# Fitting a minibinder to an ECF sigma factor

This site on a bacterial RNA polymerase sigma-24 subunit (ECF subfamily) mixes leucines, valines and aromatic rings with charged side chains. A binder has to cover the greasy surface without stranding the charges around it.

Target: MDSDLILRIKSGDQNAFRDLYNKYSSFIYTLSYRLSGSAEEAKDLVQEFFIKFYNNVDKFDINYPFIPWSKRVLTNLYIDKKRTKKEFTSFEDLTSEDDERSFDPIDGSLLPEEVIIRYENKEAVERALLKLPEIYRVAIVLFYQEELSIKEISNILSIDEGTVKMRISRGRKRLYKELSTYEL

Starting binder, 63 residues with two helices: MSKFEKQFDRFLRLVVEVSRYVARFKRAVAAGDDERAAELEAKVNATNRKLSKVRKKILNSPR

Predicted starting complex, target first:
Amino acid sequence: MDSDLILRIKSGDQNAFRDLYNKYSSFIYTLSYRLSGSAEEAKDLVQEFFIKFYNNVDKFDINYPFIPWSKRVLTNLYIDKKRTKKEFTSFEDLTSEDDERSFDPIDGSLLPEEVIIRYENKEAVERALLKLPEIYRVAIVLFYQEELSIKEISNILSIDEGTVKMRISRGRKRLYKELSTYEL
Amino acid sequence: MSKFEKQFDRFLRLVVEVSRYVARFKRAVAAGDDERAAELEAKVNATNRKLSKVRKKILNSPR
């Protein structure tokens, strides 16, 4: 279990750290990509996340759930990175293409027709999310995809619950507009 | 929330739910766990039918 891995990491076991990385790197990457909209930035966030975890593992409470902690830390790393880089707007971000094909193609020979149709909705929602302003995309990702409560999001983002609700409501309306124009 | 907003909220939740079942289905297939794969396929199909129904309601709703 994670507590055994974390105890071993605290004692300097690099194999235990590698095992934790392998267990969670796909989750961390997926959340990083959904927050940032960029494969390049997502890869950087994954590296920054695991470095931060490793450097602070001595203080990590082994009984505290790793996933909730990682969502908070990763989201704050992303927000802090954006504040630090606000004068630096990447040309990749402005001209981003759909060559971020870090999607998992469905093998149609093994899947029912209804599963294939469902992937079209997933892809449409993901494309539409990338077109939203950051403050709405972050709120929608945390609320729907990470299934965090309004209170949890409020704590993570350091904004009041009223503001979280407003961002989710406005984000939902913007997301529908994007979907209804091109995908629904 | 309005009736329309509730239906779109449900649409978004179902999209996430189906995506999770599909991911678990793919892992079960890769692991050769045919019984789990069949269970997960049934969940994918049932959830996708709910999604299709909600999508039709959204498309037929006044804006």
């Amino acid at each position: 279990m994670d507590s055994d891995l974390i105890l071993r990491i605290k004692s300097g076991d690099q194999n235990a750290f590698r095992d934790l990385y392998n267990k969670y790197s796909s989750f961390i990457y997926t959340l990083s990509y959904r927050l940032s909209g960029s494969a390049e930035e997502a890869k950087d966030l994954v590296q920054e996340f695991f470095i931060k975890f490793y450097n602070n593992v001595d203080k990590f409470d082994i009984n505290y759930p790793f996933i909730p902690w990682s969502k908070r830390v990763l989201t704050n790393l992303y927000i802090d990175k954006k504040r630090t880089k606000k004068e630096f707007t990447s040309f990749e971000d402005l001209t981003s293409e759909d060559d971020e094909r870090s999607f998992d193609p469905i093998d149609g020979s093994l899947l029912p027709e209804e599963v294939i149709i469902r992937y079209e909705n997933k892809e449409a929602v993901e494309r539409a999310l990338l077109k939203l302003p950051e403050i709405y995309r972050v709120a929608i990702v945390l609320f729907y995809q990470e299934e965090l409560s309004i209170k949890e999001i409020s704590n993570i983002l350091s904004i009041d619950e009223g503001t979280v609700k407003m961002r989710i409501s406005r984000g939902r309306k913007r997301l529908y507009k994007e979907l209804s124009t091109y995908e629904l | 929330m309005s009736k329309f907003e509730k239906q779109f909220d449900r649409f978004l939740r179902l999209v996430v739910e189906v995506s999770r079942y599909v991911a678990r289905f793919k892992r079960a297939v890769a692991a050769g766990d045919d019984e789990r794969a069949a269970e997960l396929e049934a969940k994918v199909n049932a959830t996708n039918r709910k999604l299709s129904k909600v999508r039709k309601k959204i498309l037929n709703s006044p804006r």

All structures and binding outcomes here are computed predictions, not assay results. Each mutant edits the reference, meaning the best binder so far.

## 1. Positions 13 and 15

Arginine 13 to glutamate with valine 15 to isoleucine, versus the reference: predicted binding is far weaker. On the first helix, Arg13 lies against target Phe143 and Tyr144, and Val15 against target Asn121 and Lys122. The mutant has no reliable pose, so either charge reversal or added bulk could be responsible.

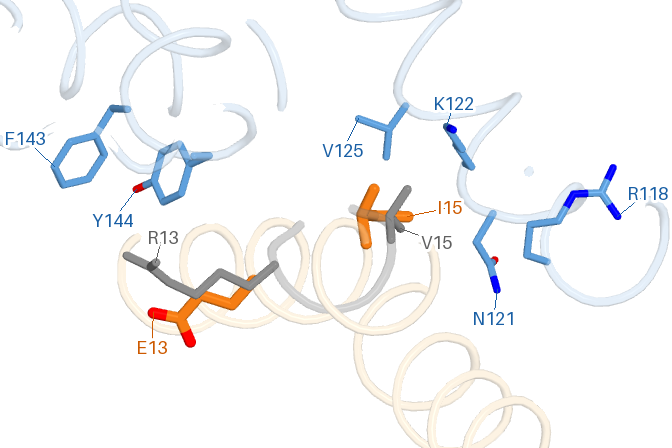
Edits at 13 and 15 near target Asn121, Lys122, Phe143 and Tyr144, with old side chains gray, new ones orange and target residues blue. In every panel, a dashed line is a polar contact in that particular model; some don't hold up in repeat predictions, and the text doesn't count them.

## 2. Positions 4, 20 and 25

With phenylalanine 4 to leucine, arginine 20 to lysine and phenylalanine 25 to tyrosine, the model expects tighter binding. Leu4 still meets target Tyr176. Lys20 keeps the salt bridge to target Glu147 but drops a backbone hydrogen bond, while Tyr25 leaves target Leu111. These contacts don't explain the gain. This becomes the reference.

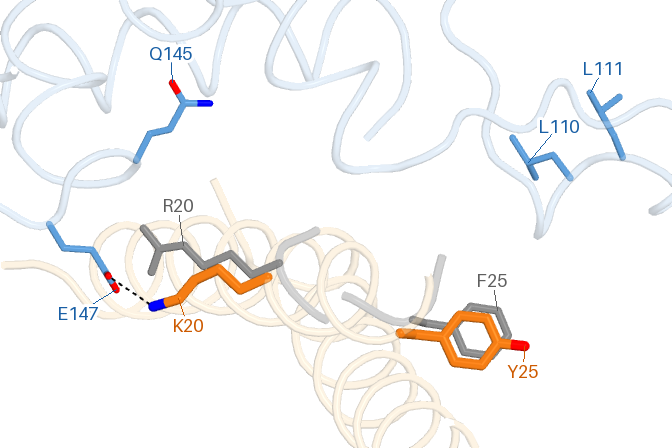
Edits at 20 and 25 near target Leu111, Gln145 and Glu147.

## 3. Positions 5 and 15

The mutant with glutamate 5 to arginine and valine 15 to isoleucine is judged far worse in predicted binding. No credible pose emerges. Arg5 could repel target Arg172, which Glu5 grazes. Ile15 appears in a second loss, suggesting limited room beside target Lys122 and Val125.

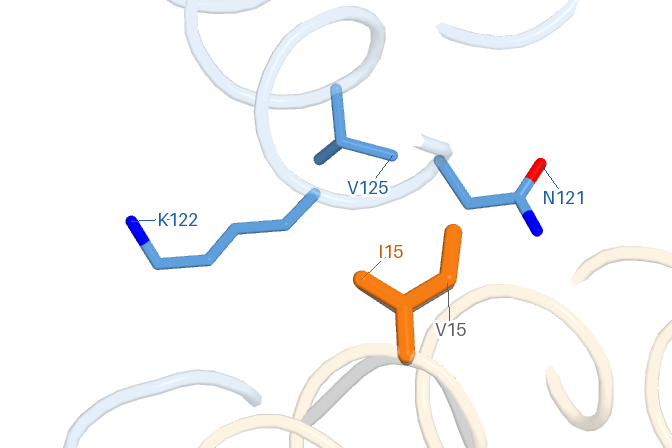
Valine 15 to isoleucine, overlaid on the earlier pose, near target Asn121, Lys122 and Val125.

## 4. Positions 4, 16, 20 and 55

Changing leucine 4 to tryptophan, valine 16 to arginine, lysine 20 to asparagine and arginine 55 to histidine greatly weakens modelled binding. The salt bridges from 20 and 55 to target Glu147 and Glu183 vanish. The binder docks elsewhere, with Trp4 and His55 against target Tyr21.

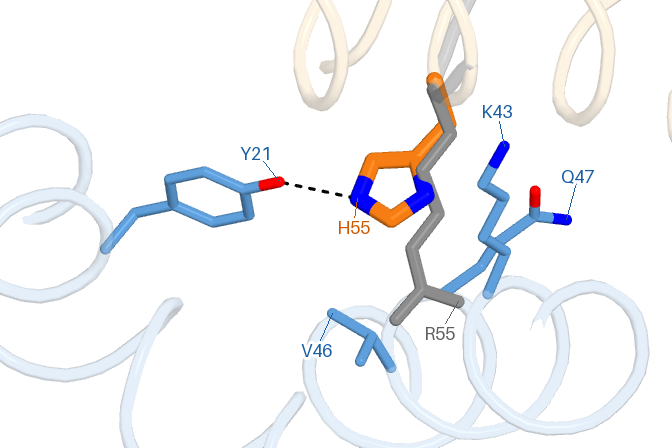
Arginine 55 to histidine near target Tyr21, Val46 and Gln47, with the old binder overlaid on the new pose.

## 5. Positions 12, 51 and 59

Leucine 12 to isoleucine, leucine 51 to phenylalanine and leucine 59 to aspartate give far weaker predicted binding than the reference. The pose becomes uncertain. Leu12 nestles among target Val125, Tyr144, Arg172 and Leu175, where different branching may fit poorly. Asp59 also replaces a greasy contact with target Leu184.

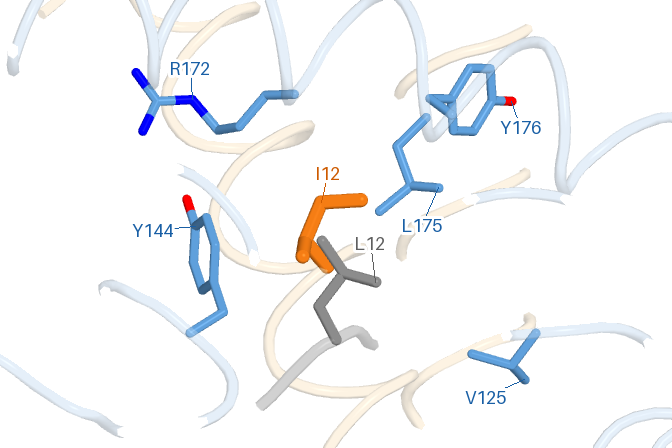
Leucine 12 to isoleucine among target Val125, Tyr144, Arg172 and Leu175.

## 6. Positions 16 and 55

With valine 16 to threonine and arginine 55 to lysine, the binder is expected to hold more tightly. Threonine resembles valine in shape but adds a hydroxyl, and Thr16 hydrogen-bonds to the backbone of target Tyr144. On the second helix, Lys55 trades target Glu183 for a hydrogen bond to target Asn121. Either could help, and both carry forward.

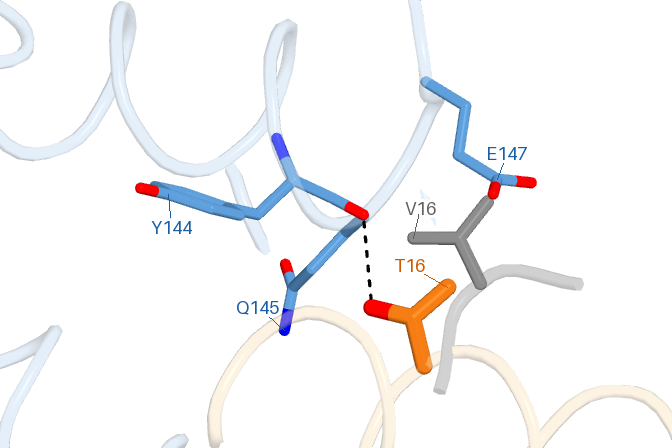
Valine 16 to threonine beside target Tyr144, Gln145 and Glu147.

## 7. Positions 11, 25, 45 and 59

Phenylalanine 11 to tyrosine, tyrosine 25 to leucine, asparagine 45 to lysine and leucine 59 to alanine are judged about equivalent to the reference in predicted binding. Tyr11 gains a hydrogen bond to target Asn121 and Lys45 leans on target Glu114, but positions 11 and 59 lose target Leu184. These changes may cancel. The reference stays.

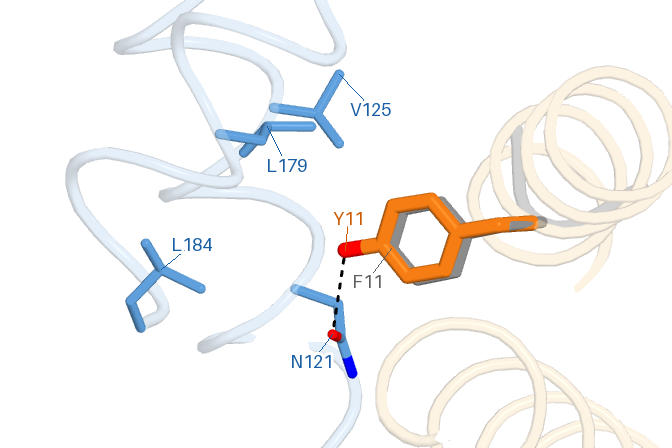
Phenylalanine 11 to tyrosine near target Asn121, Val125 and Leu184.

## 8. Positions 8, 12 and 63

Changing phenylalanine 8 to leucine, leucine 12 to tryptophan and arginine 63 to glutamine sharply weakens computed binding, leaving no dependable pose. Phe8 spans target Arg172, Leu175, Tyr176 and Leu179. Leucine may underfill that space while Trp12 crowds the neighbouring one. Arg63 has no stable contact to lose.

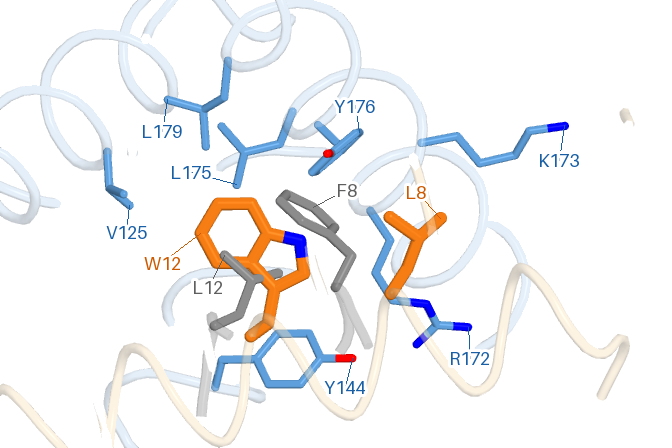
Edits at 8 and 12 near target Val125, Tyr144, Leu175 and Tyr176.

## 9. Positions 1, 20, 25 and 63

Methionine 1 to tryptophan, lysine 20 to tyrosine, tyrosine 25 to leucine and arginine 63 to threonine, against the reference: much weaker predicted binding. Trp1 gains packing around target Tyr176, but binder Ile58 loses it. Leu25 was tolerated in mutant 7, so Tyr20's lost salt bridge to target Glu147 is a likelier suspect.

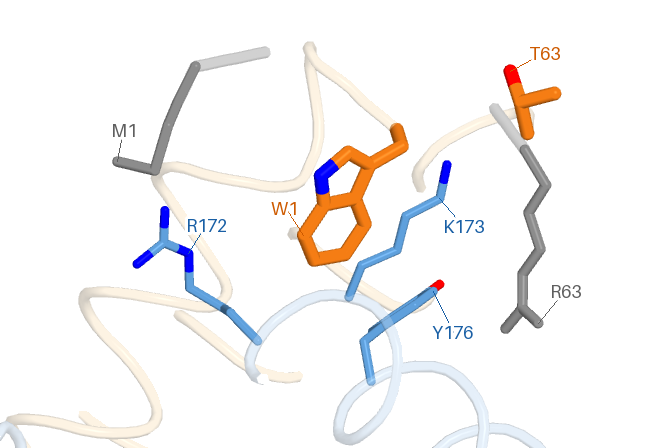
Edits at 1 and 63, with target Arg172, Lys173 and Tyr176 drawn and the old binder overlaid on the new pose.

## 10. Positions 8, 19, 55 and 58

With phenylalanine 8 to leucine, serine 19 to asparagine, lysine 55 to leucine and isoleucine 58 to tyrosine, expected binding falls steeply. No pose is convincing. The ring at 8 is gone again, and Leu55's side chain cannot replace lysine's hydrogen bond to target Asn121.

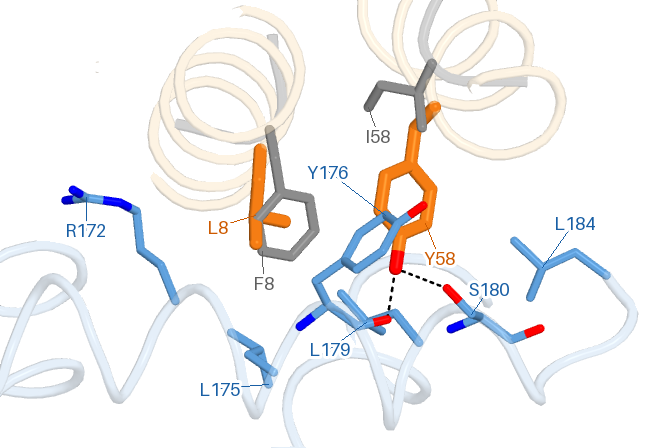
Edits at 8 and 58 near target Leu175, Tyr176 and Leu179.

## 11. Positions 4, 11 and 18

The mutant with leucine 4 to serine, phenylalanine 11 to serine and valine 18 to isoleucine is judged a far poorer binder by the model. The small, polar serines give up target Tyr176, Asn121, Val125 and Leu184. Ile18's packing against target Arg118 apparently cannot compensate.

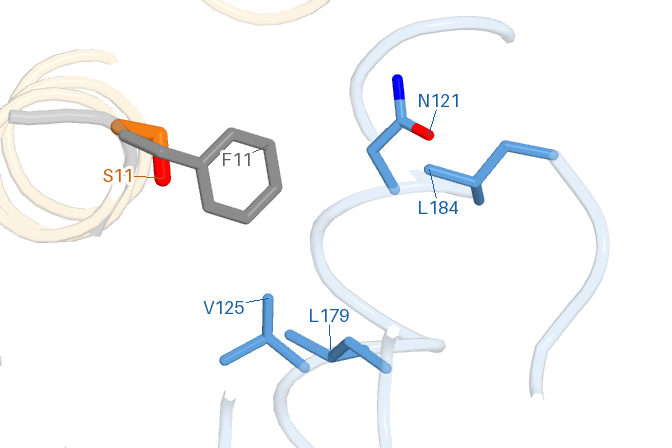
Phenylalanine 11 to serine near target Asn121, Val125 and Leu184.

## 12. Positions 8, 9, 22 and 51

Changing phenylalanine 8 to tyrosine, aspartate 9 to alanine, valine 22 to proline and leucine 51 to tyrosine severely weakens predicted binding. No reliable pose remains. Alanine cannot make Asp9's hydrogen bond to target Tyr144, and proline may kink the first helix.

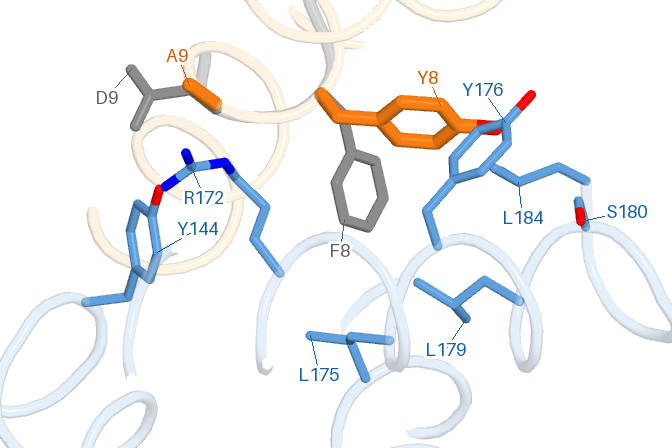
Edits at 8 and 9, overlaid on the earlier pose, near target Tyr144, Leu175 and Tyr176.

## 13. Positions 5, 11, 41 and 58

Glutamate 5 to lysine, phenylalanine 11 to isoleucine, glutamate 41 to serine and isoleucine 58 to phenylalanine leave modelled binding far weaker than the reference's. The pose is unresolved. Lys5 would turn a salt bridge with target Arg172 into repulsion, and Ile11 lacks the ring that covers target Val125.

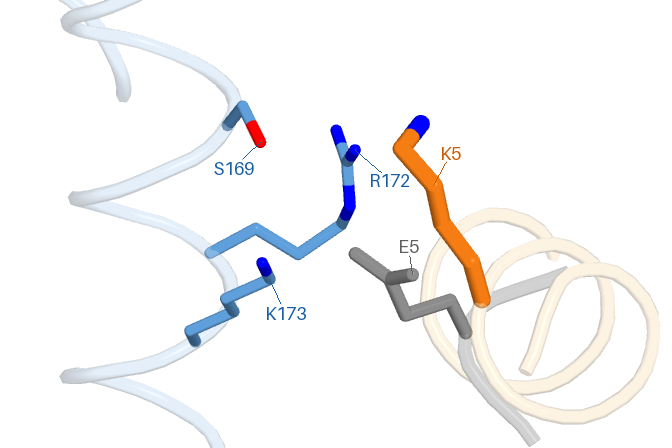
Glutamate 5 to lysine, overlaid on the earlier pose, near target Arg172 and Lys173.

## 14. Positions 4, 8 and 41

With leucine 4 to isoleucine, phenylalanine 8 to tyrosine and glutamate 41 to glutamine, the binder is expected to hold less tightly. Ile4 keeps target Tyr176, and Gln41 drops its contact with target Pro112. Tyr8 shifts from target Arg172 and Leu175 toward Leu184, perhaps because its hydroxyl suits that greasy spot poorly.

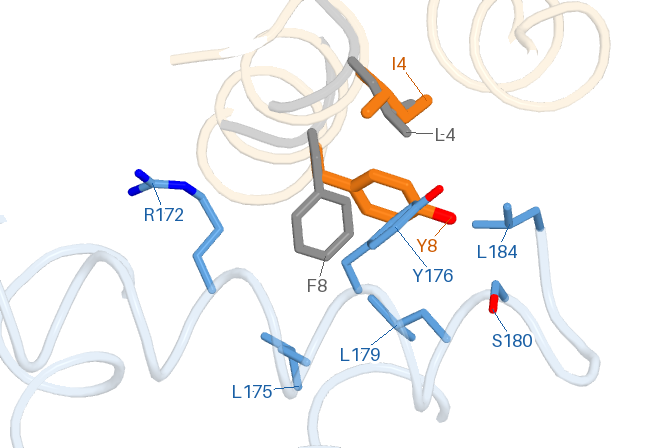
Edits at 4 and 8 near target Arg172, Leu175, Tyr176 and Leu184.

## 15. Positions 5, 11 and 51

The mutant with glutamate 5 to isoleucine, phenylalanine 11 to tyrosine and leucine 51 to phenylalanine is judged much worse in computed binding. Ile5 forfeits the salt bridge to target Arg172. Phe51 and Tyr11 both press on target Asn121, and Tyr11 loses target Val125. Since mutant 7 tolerated Tyr11, suspicion falls on the lost charge or crowding by Phe51.

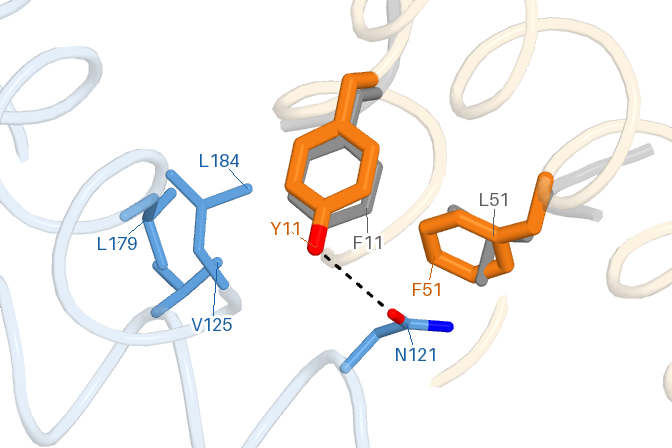
Edits at 11 and 51 near target Asn121 and Val125.

## 16. Positions 11, 12, 15 and 59

Changing phenylalanine 11 to tyrosine, leucine 12 to phenylalanine, valine 15 to leucine and leucine 59 to tyrosine greatly weakens predicted binding. The model cannot place the binder with confidence. Positions 11, 12 and 15 all meet target Val125, so enlarging them together plausibly overfills the space.

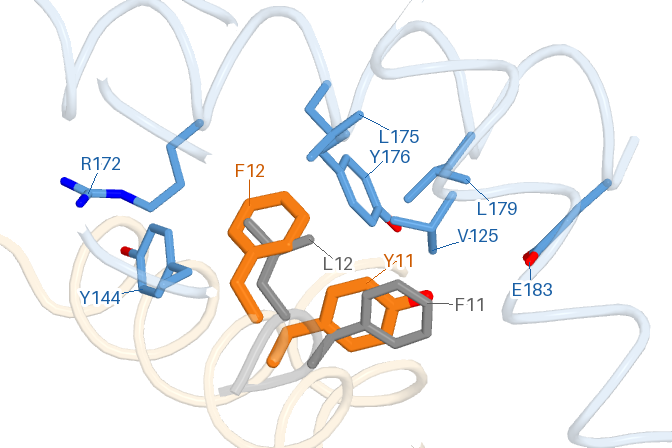
Edits at 11 and 12 near target Val125, Tyr144 and Leu175.

## 17. Positions 8, 9 and 58

Phenylalanine 8 to valine, aspartate 9 to glutamate and isoleucine 58 to phenylalanine, versus the reference: far weaker in the model. Val8 no longer reaches target Leu175 or Leu179, and the longer Glu9 loses the hydrogen bond to target Tyr144. Phe58 picks up target Leu179, apparently without making up the loss.

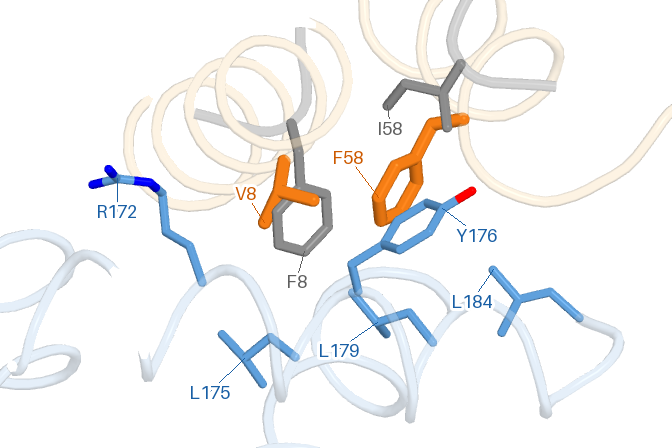
Edits at 8 and 58 near target Leu175, Tyr176 and Leu179.

## 18. Positions 5, 22, 59 and 61

With glutamate 5 to aspartate, valine 22 to alanine, leucine 59 to lysine and serine 61 to isoleucine, stronger binding is predicted. The shorter Asp5 keeps its salt bridge to target Arg172 and now also packs against it, while binder Leu12 regains that arginine. Ala22 and Lys59 shed packing, and Ile61 makes no lasting contact. A better fit around target Arg172 is plausible, though no edit is isolated. All four are kept.

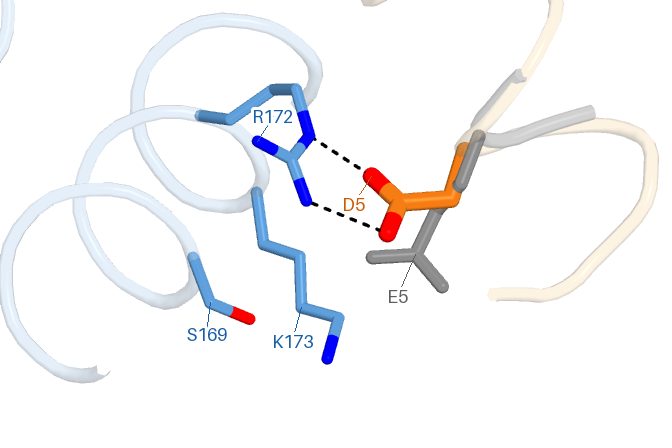
Glutamate 5 to aspartate beside target Arg172 and Lys173.

## What this target wants

Mutant 18 is the best overall, with a confidently modelled interface and far better predicted binding than the start.

Final binder: MSKLDKQFDRFLRLVTEVSKYAARYKRAVAAGDDERAAELEAKVNATNRKLSKVKKKIKNIPR

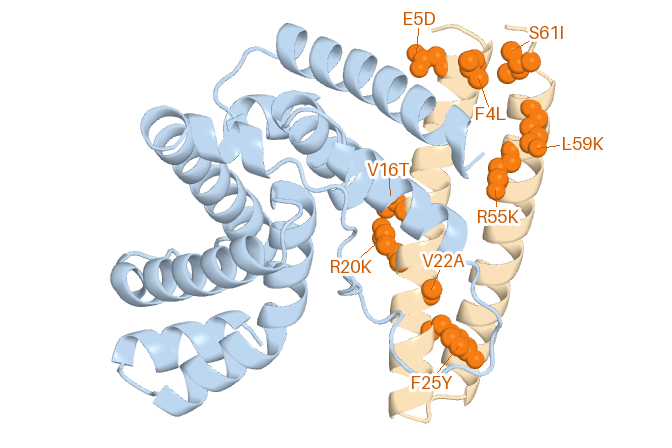
The final complex, target pale blue and binder pale orange, with side chains changed from the start as orange spheres.

Edits always came in groups, so these preferences are inferences. The predictions favor a nonpolar stripe on the binder's first helix: Phe8 against target Leu175, Tyr176 and Leu179, with an aromatic ring at 11, Leu12 and Val15 around target Val125. Leu4 and Ile58 add cover for target Tyr176.

Around that stripe, they favor matched polar partners: Asp5 for target Arg172, Asp9 and Thr16 for target Tyr144, a positive charge at 20 for target Glu147, and Lys55 for target Asn121. Binder positions 22, 25 and 59 look more forgiving.

They argue against replacing Phe8 or Leu12, enlarging Val15, losing the ring at 11, adding one at 51, removing the charge at 5 or 20, or putting proline in the first helix.